# Editing a nanobody against a Bacillaceae aminotransferase

A glutamate on a β-strand marks this site, with tyrosines and other acidic side chains around it. The target is a branched-chain amino acid aminotransferase from Bacillaceae, possibly just one domain of it, and the binder is a nanobody. All structures and binding effects here are computed, so they may not hold in an experiment.

Target sequence: MDFQEAYVERCDKETENVLAVEEASFLNNKISYFKEHKNEYMYIELDAFEAVKIDGLTLEMDDVFGTYSVMAGLKLQKKWEAAIKNFLDENLSGEGPKYSMLFNQQDGLWDLNFTLNYLTSFEENESISKAVQIIIDFLATLNNHIK

Starting nanobody: QVQLVESGGGPVEAGGSLRLSCAASGRTSSPHRMAWFRQAPGKEREFLSVLNWRFGTTSIADSVKGRFTMSRDPAKITVYLQMNGLKPEDTAVYYCAARGRGSRRKLRDPEEYDDWGQGTQVTVSS

Here is the predicted structure of the unmutated complex.
Amino acid sequence: MDFQEAYVERCDKETENVLAVEEASFLNNKISYFKEHKNEYMYIELDAFEAVKIDGLTLEMDDVFGTYSVMAGLKLQKKWEAAIKNFLDENLSGEGPKYSMLFNQQDGLWDLNFTLNYLTSFEENESISKAVQIIIDFLATLNNHIK
Amino acid sequence: QVQLVESGGGPVEAGGSLRLSCAASGRTSSPHRMAWFRQAPGKEREFLSVLNWRFGTTSIADSVKGRFTMSRDPAKITVYLQMNGLKPEDTAVYYCAARGRGSRRKLRDPEEYDDWGQGTQVTVSS
Repeated sequence: MDFQEAYVERCDKETENVLAVEEASFLNNKISYFKEHKNEYMYIELDAFEAVKIDGLTLEMDDVFGTYSVMAGLKLQKKWEAAIKNFLDENLSGEGPKYSMLFNQQDGLWDLNFTLNYLTSFEENESISKAVQIIIDFLATLNNHIK
Repeated sequence: QVQLVESGGGPVEAGGSLRLSCAASGRTSSPHRMAWFRQAPGKEREFLSVLNWRFGTTSIADSVKGRFTMSRDPAKITVYLQMNGLKPEDTAVYYCAARGRGSRRKLRDPEEYDDWGQGTQVTVSS
């Protein structure tokens, strides 16, 4: 879980303006940072994301459901839609919305959004960096399943 | 720190095609994002397209979708803008721009780009 090369950008949800570009060590904060800063989202890039076929990772608090949202551009062909949805249906467990995905034809990527809290490996007291590793592991399993 | 050099502009008749090139060089191997903008006389810079260097994926403005296509040559650290079906309203100075990593949400804003080429003139006659 050493993300020393991470690019970390804090942004305002409403304006989308960059509030700060943070050092990678900012990921050592608890995920509950987003409960204290509901007006922010965080954008993260890592070299490791290439192996799991995402362009980057956005994290934020979903104020309506009190859960953490994970958003990413997922580079998988549109023909895999049903397989991706089946995987997400079986691996996310919760009472609220589990995920959404829409193929963005301009980018050739899936706009994937899913609820972090609905991963069985996630625990509320974890750091942002641990949450990112959990997400990477989840997406790695997805990509192996689609093959 | 990235130097950007555009080429391939010039006069063209309406309905014609041009391919613009932008070569990047510098201390780093390649920018994470490269984009095309244009600026017609008296107007603000208009976003045309952006390429994610790592994936080779592109996003293109609705106003030119179907006519313009962005691509890259990773061996040369070069991006291209293929422009087809050119119209007189496409007359502008075309700019290449580059930046590091950043969310897709902001990549259409010229103020988000750190490095700019000097531009190449495209003039479309009727």

Numbering is sequential along each chain and follows no antibody scheme. Every mutant is built on the reference, the best design so far, and compared with it.

## 1. H32K and R101N

In the binder's CDR1, His32 only grazes target Glu45. In CDR3, Arg101 forms salt bridges with target Glu5, Glu45 and Asp47 and lies against Tyr7. Replacing them with lysine and asparagine is predicted to strengthen binding, and this mutant becomes the reference.

The pose shifts. Lys32 now packs on target Tyr7 and pairs with Glu45, while Asn101 rests on target Val18 and hydrogen-bonds to Tyr41 and the Glu16 backbone. Binder Arg54 picks up target Glu5, although binder Arg33 loses Glu45. Other cations seem to take over Arg101's role, but neither edit can be credited alone.

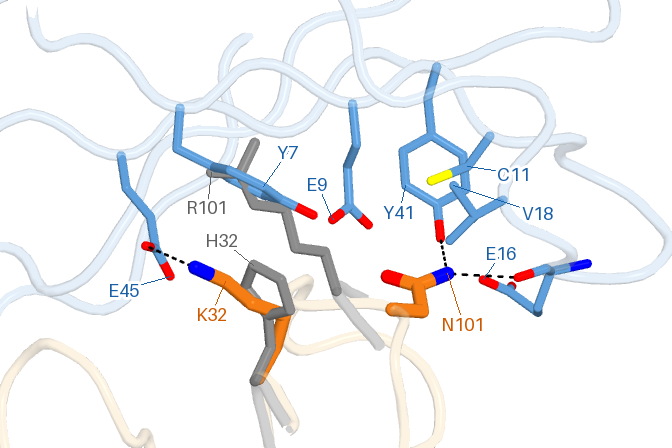
R101N and H32K near target Tyr7, Val18, Tyr41 and Glu45, with the old binder laid onto the new pose, old side chains gray, new ones orange and target residues blue. In every panel, a dashed line is a polar contact in that particular model; the description keeps to bonds found in a majority of the models.

## 2. K32V and S59H

Binder Lys32 contacts target Tyr7 and Glu45, and Ser59 in CDR2 hydrogen-bonds to target Asp107. With valine and histidine in their places, predicted binding is much weaker and no reliable pose emerges. Valine cannot form the salt bridge, and histidine may be too bulky for the serine's spot.

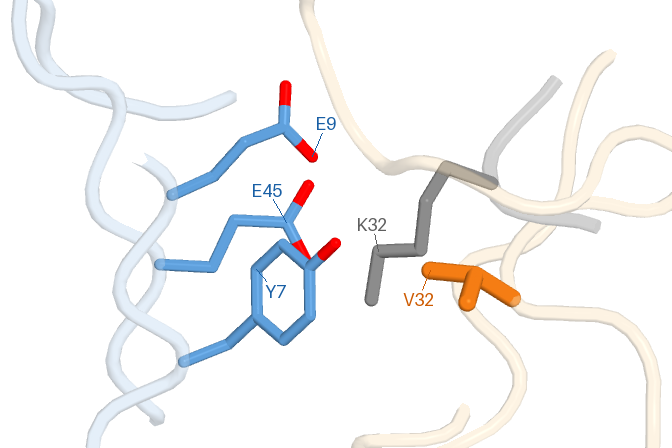
K32V beside target Tyr7, Glu9 and Glu45.

## 3. S59T and R108E

These edits alter binder Ser59, the partner of target Asp107, and CDR3's Arg108, which hydrogen-bonds to target Gln106. The result is a large predicted loss, with the binder's placement uncertain. Threonine keeps a hydroxyl, so the charge reversal near an acidic surface is the likelier cause.

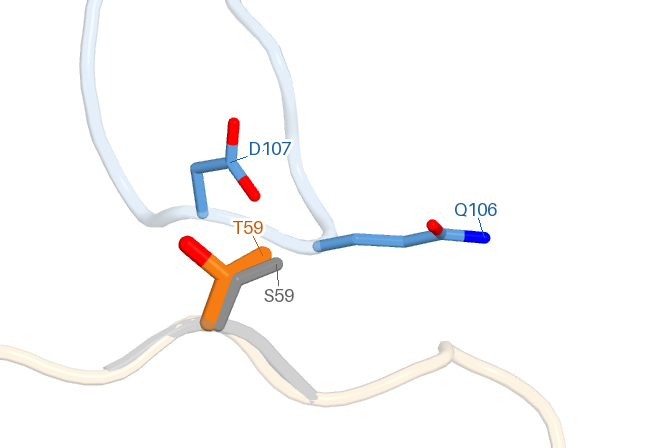
S59T, laid onto the reference pose, near target Gln106 and Asp107.

## 4. N101D and R108K

Binder Asn101 touches target Val18, Tyr41 and the Glu16 backbone, while binder Arg108 holds target Gln106. The modelled interaction gets far weaker with aspartate and lysine, and the complex has no dependable pose. Aspartate lacks the amide's hydrogen-bond donor and brings negative charge toward target glutamates; lysine may fall short of Gln106.

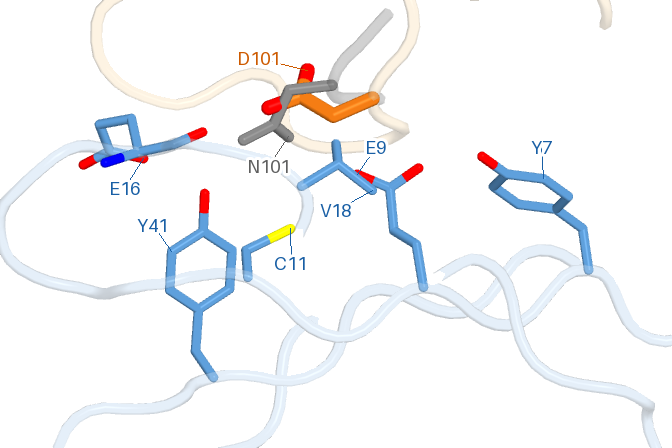
N101D, laid onto the reference pose, near target Glu16, Val18 and Tyr41.

## 5. K32Y and T57N

Tyrosine replaces binder Lys32, which contacts target Tyr7 and Glu45, and asparagine replaces CDR2's Thr57, which brushes target Asp55 and Lys75. Together they are predicted to diminish binding sharply, leaving the pose unresolved. Since Thr57 makes so little contact, the missing lysine charge is the more obvious suspect.

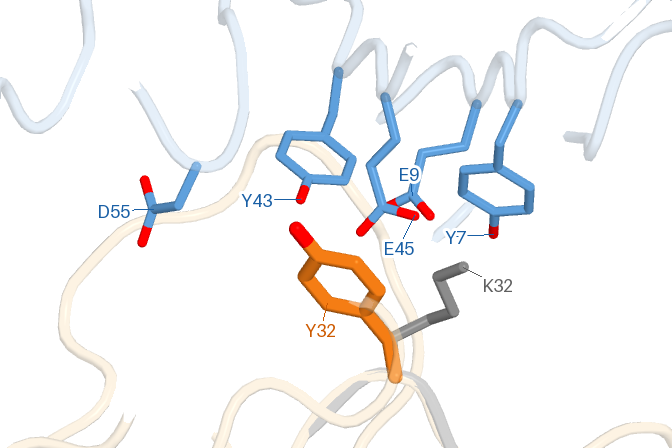
K32Y, laid onto the reference pose, near target Tyr7 and Glu45.

## 6. N101H and S103G

Both edits lie in the binder's CDR3. Asn101 contacts target Glu16, Val18 and Tyr41, and Ser103 hydrogen-bonds to target Tyr41 and leans on Tyr43. The pair brings a predicted gain and is carried forward.

His101 keeps only the packing on target Val18, and Gly103 hardly touches Tyr43. However, binder Gly102 gains a backbone hydrogen bond to target Tyr7 while losing that to Tyr43, and binder Arg33 re-engages target Tyr43 and Glu45. A more flexible loop may settle better, though the contacts do not clearly explain the gain.

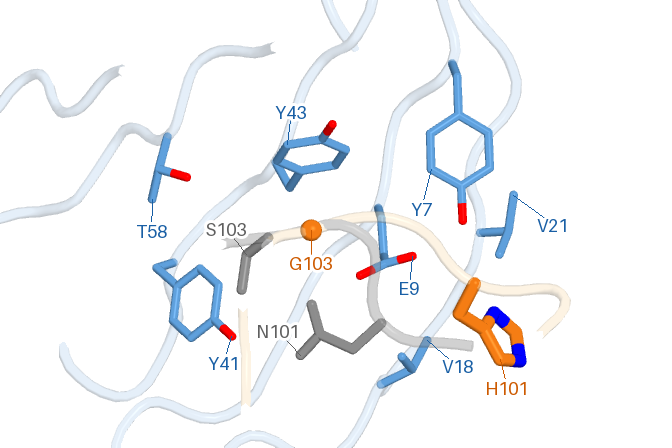
N101H and S103G near target Val18, Tyr41 and Tyr43.

## 7. F55Y

Phe55 in the binder's CDR2 packs against target Glu45, Phe49 and Asp55. Adding a hydroxyl to its ring is predicted to weaken binding greatly, and no trustworthy pose remains. The ring probably sits in a snug space with no room or partner for a polar tip.

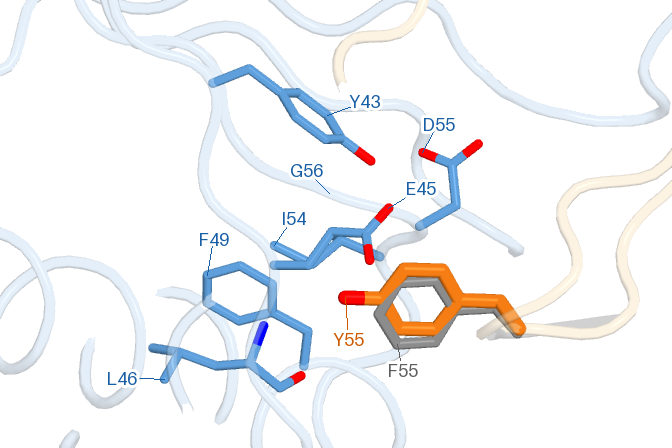
F55Y, laid onto the reference pose, among target Glu45, Phe49 and Asp55.

## 8. G102S and R105K

Binder Gly102 bonds through its backbone to target Tyr7 and Glu9. Binder Arg105 forms a salt bridge with target Glu9 and also contacts Glu16. With serine and lysine here, predicted binding is far weaker and the pose is in doubt. Lysine preserves the charge, so a side chain at 102 may be crowding the backbone's close approach.

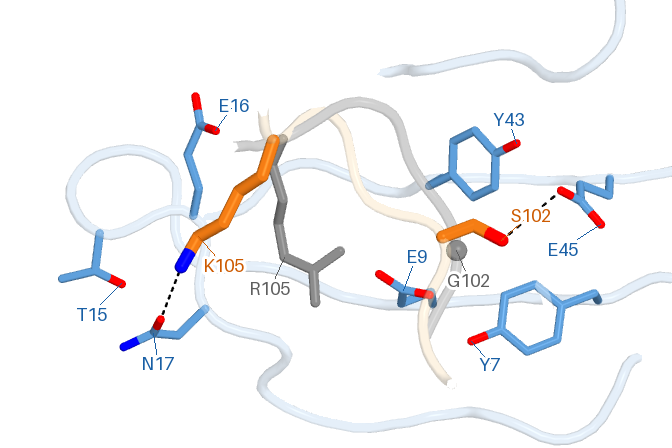
G102S and R105K near target Tyr7, Glu9 and Glu16.

## 9. F55H

Histidine takes the place of binder Phe55, against target Glu45, Phe49 and Asp55. A large predicted loss follows, without a convincing pose. Both this smaller ring and the larger tyrosine add polarity, which suggests that the spot prefers a nonpolar ring.

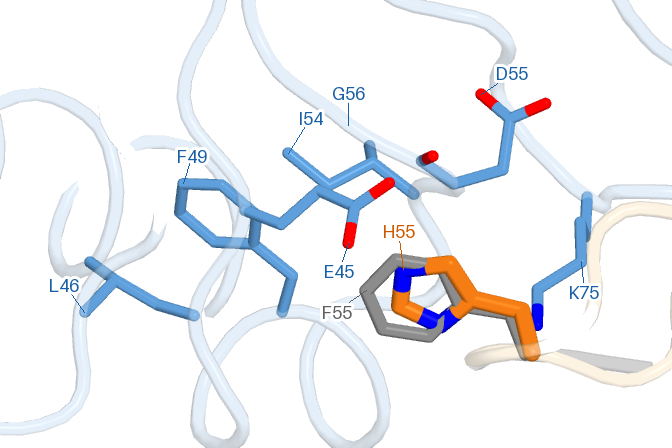
F55H, laid onto the reference pose, among target Glu45, Phe49 and Asp55.

## 10. R54I

Arg54 in the binder's CDR2 forms salt bridges with target Glu5, Glu45 and Asp47 and packs along Glu45 and Leu46. Isoleucine here is predicted to diminish binding severely, and the binder cannot be placed reliably. A short, branched hydrocarbon presumably leaves this cluster of acids without a countercharge.

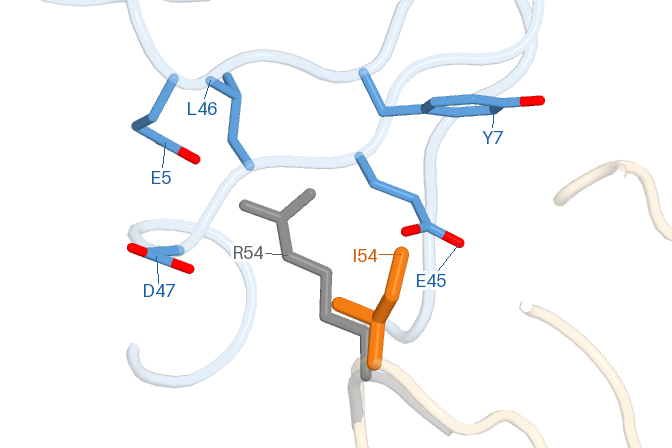
R54I, laid onto the reference pose, facing target Glu5, Glu45 and Asp47.

## 11. K32W and H101W

Tryptophans replace binder Lys32, at target Tyr7 and Glu45, and binder His101, on target Val18. The modelled interaction gets much weaker, with no settled pose. The salt bridge is forfeited, and either large ring could also crowd the interface.

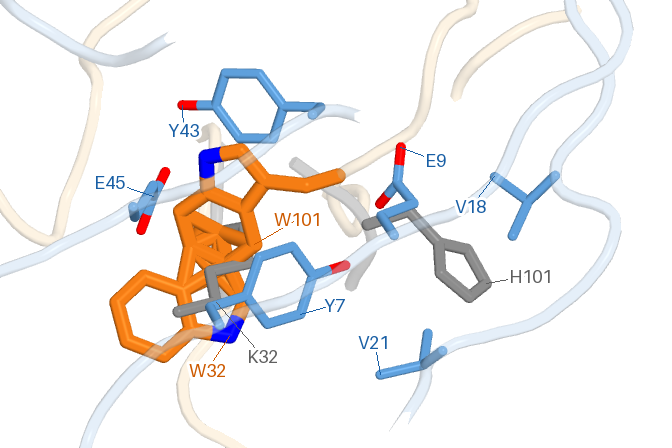
H101W and K32W, laid onto the reference pose, near target Tyr7, Val18 and Glu45.

## 12. R54Y and S59H

Binder Arg54 faces target Glu5, Glu45 and Asp47, and binder Ser59 bonds to target Asp107. Tyrosine and histidine in these positions give a steep predicted loss and an uncertain pose. Like isoleucine, tyrosine offers the acids no positive charge, although His59 may share the blame.

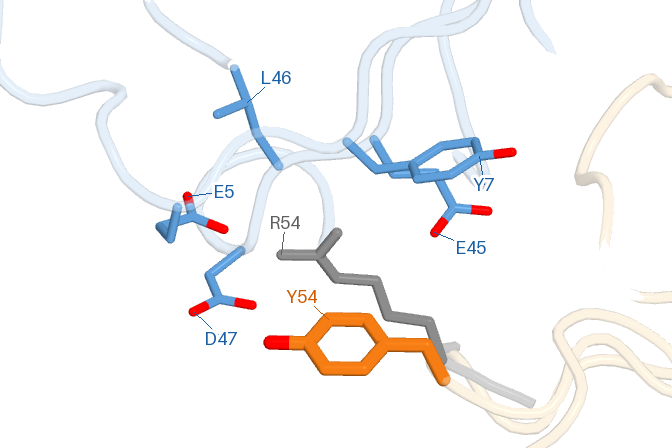
R54Y, laid onto the reference pose, facing target Glu5, Glu45 and Asp47.

## 13. R54K

Lysine alone replaces binder Arg54, amid target Glu5, Glu45, Leu46 and Asp47. This edit is predicted to boost binding and joins the reference.

Lys54 keeps the salt bridges to target Glu5 and Asp47 and packs along Glu45, Leu46 and Asp47. Binder Gly102 and Gly103 gain backbone hydrogen bonds to target Tyr43 and Glu9, respectively, while binder Arg33 releases Tyr43 and Glu45. A long, positive side chain appears to be what matters, and the slimmer lysine may let the loops seat better.

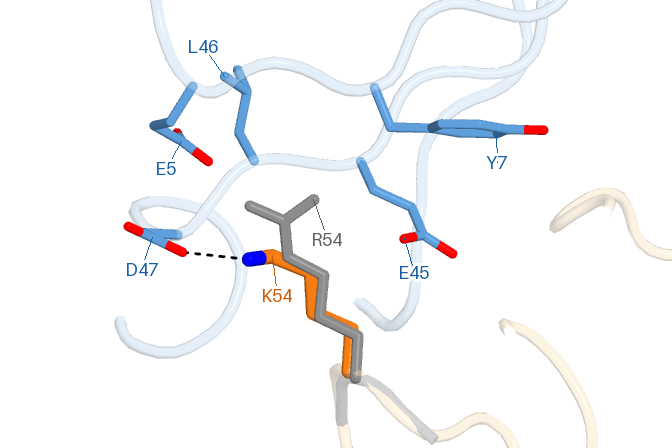
R54K beside target Glu5, Glu45, Leu46 and Asp47.

## 14. F55Y and G100A

Binder Phe55 lies against target Glu45, Phe49 and Asp55, while CDR3's Gly100 just skims target Tyr7. With tyrosine and alanine, predicted binding is much weaker and no firm pose is found. F55Y had this effect by itself, so the result says little about Ala100.

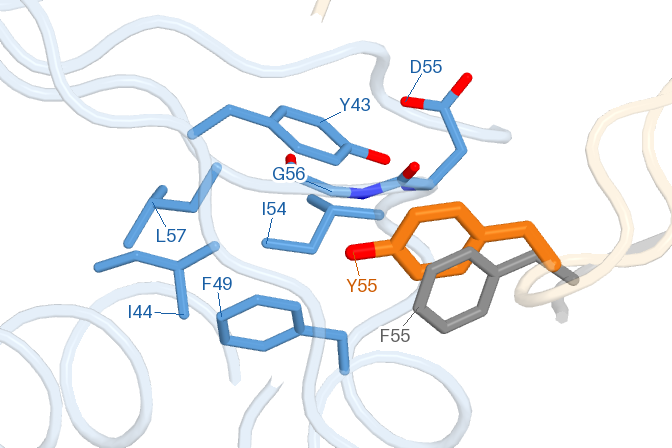
F55Y, laid onto the reference pose, near target Phe49, Ile54 and Asp55.

## 15. R105Q and K106S

In the binder's CDR3, Arg105 pairs with target Glu9 and contacts Glu16, and Lys106 hydrogen-bonds to the backbone of target Thr15. Changing them to glutamine and serine is predicted to weaken binding substantially.

The binder's Gln105 retains the contacts with target Glu16 but not the salt bridge, and Ser106 makes no lasting contact. In CDR2, Asn52 loses its bond to the backbone of target Asp55. Removing both charges may loosen the loop's hold, and serine is probably too short to reach the target.

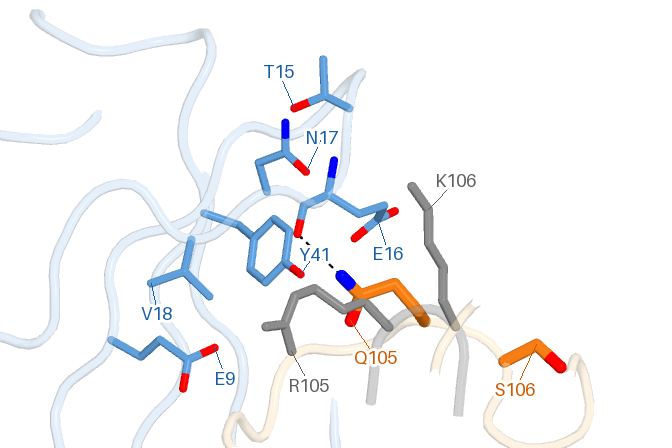
R105Q and K106S near target Glu9, Thr15 and Glu16.

## 16. G100A and R105A

Alanines replace binder Gly100, in faint contact with target Tyr7, and binder Arg105, which engages target Glu9 and Glu16. The modelled interaction gets stronger, and both edits are kept.

Ala100 still only skims target Tyr7, and Ala105 simply packs on Glu16. Binder Lys106 gains a hydrogen bond to target Asn17, and binder Thr57 now packs on target Leu109. The salt bridge to Glu9 thus looks dispensable, which points toward K106S as a cause of the previous loss. Ala100 might stiffen the loop, but the two edits' shares are unknown.

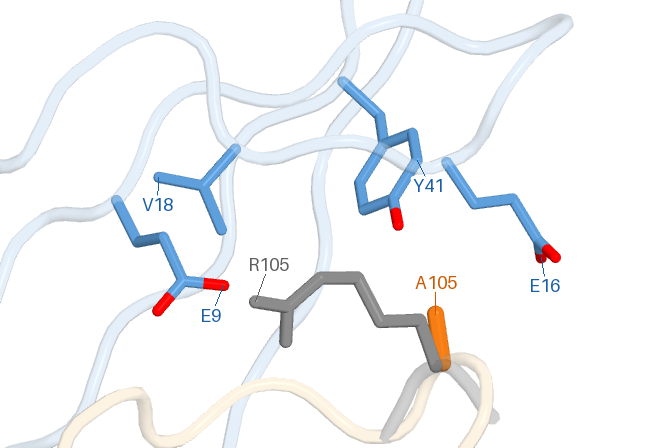
R105A near target Glu9 and Glu16.

## 17. K32P and S59R

Proline replaces binder Lys32, at target Tyr7 and Glu45, and arginine replaces binder Ser59, at target Asp107. The outcome is a large predicted loss.

Arg59 forms salt bridges with target Asp107 and Asp111, but Pro32 has no stable contact. Binder His101 also leaves target Val18, and binder Gly102 loses its bond to target Glu9. The new charge pairs apparently cannot offset these losses, and either edit could be disturbing the fit.

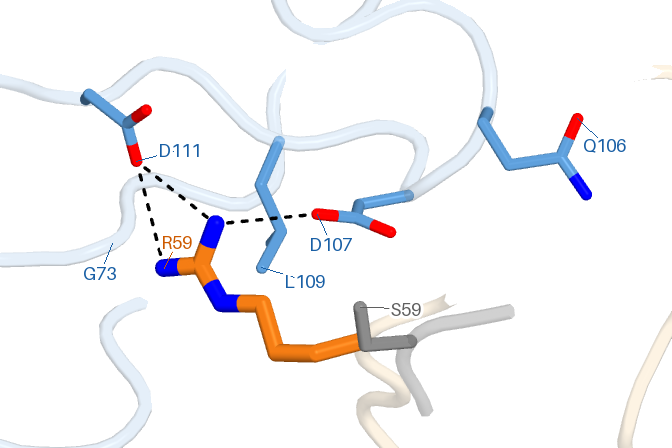
S59R near target Asp107 and Asp111.

## 18. G103S and R108K

Binder Gly103 bonds through its backbone to target Glu9, and binder Arg108 hydrogen-bonds to target Gln106. Serine and lysine here are predicted to diminish binding greatly.

Ser103 contacts target Tyr43 instead of Glu9, and Lys108 has no steady partner. Binder Lys32 also loses its packing on target Tyr7. The serine may reposition the loop, while lysine seems unable to reproduce arginine's hold on Gln106.

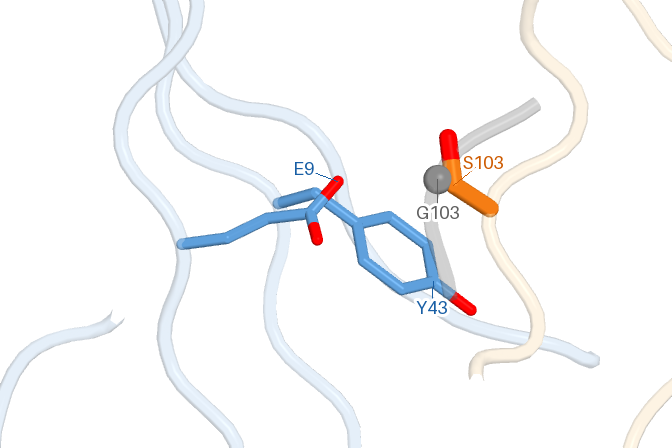
G103S near target Glu9 and Tyr43.

## The final design

The best design is mutant 16, which differs from the start by H32K, R54K, G100A, R101H, S103G and R105A. Its predicted binding is much stronger than the starting nanobody's, and its interface is modelled with confidence.

Final sequence: QVQLVESGGGPVEAGGSLRLSCAASGRTSSPKRMAWFRQAPGKEREFLSVLNWKFGTTSIADSVKGRFTMSRDPAKITVYLQMNGLKPEDTAVYYCAARAHGGRAKLRDPEEYDDWGQGTQVTVSS

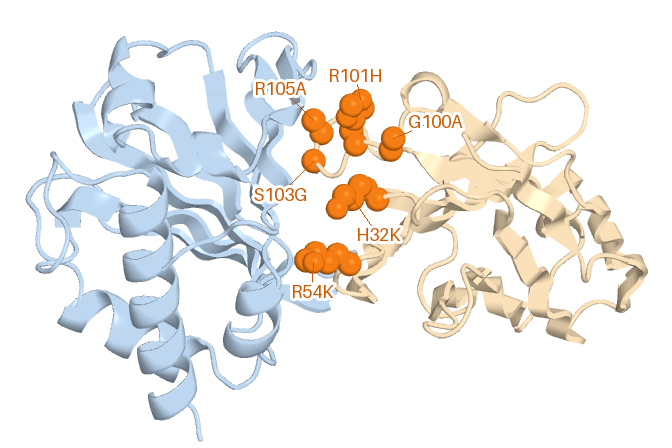
The whole final complex, with the target pale blue, the binder pale orange and the side chains that differ from the start as orange spheres.

## What this target wants

The predictions favor well-placed positive charge over sheer quantity. Binder Lys32 pairs with target Glu45, Lys54 with Asp47, and Arg104 with Asp55, yet the arginines at binder positions 101 and 105 can go. Beside Lys54, they favor the nonpolar ring of Phe55 against target Phe49. Single edits make 54 and 55 the best-supported positions; the other preferences rest on paired edits or contacts alone.

In CDR3, the predictions favor glycines at 102 and 103, whose backbone bonds to target Tyr7, Glu9 and Tyr43. Around them, His101 covers target Val18, a small Ala105 rests on Glu16, and the long Lys106 reaches Thr15 and Asn17. Toward the framework, a small Ser59 suits target Asp107, while binder Arg108, Asp62 and the Ile60 backbone hold target Gln106.

The changes to avoid in the binder, on these predictions, are uncharged residues at 32 or 54, polar rings at 55, side chains at 102 or 103, acids at 101 or 108, and replacements that shorten Lys106 or Arg108 or enlarge Ser59.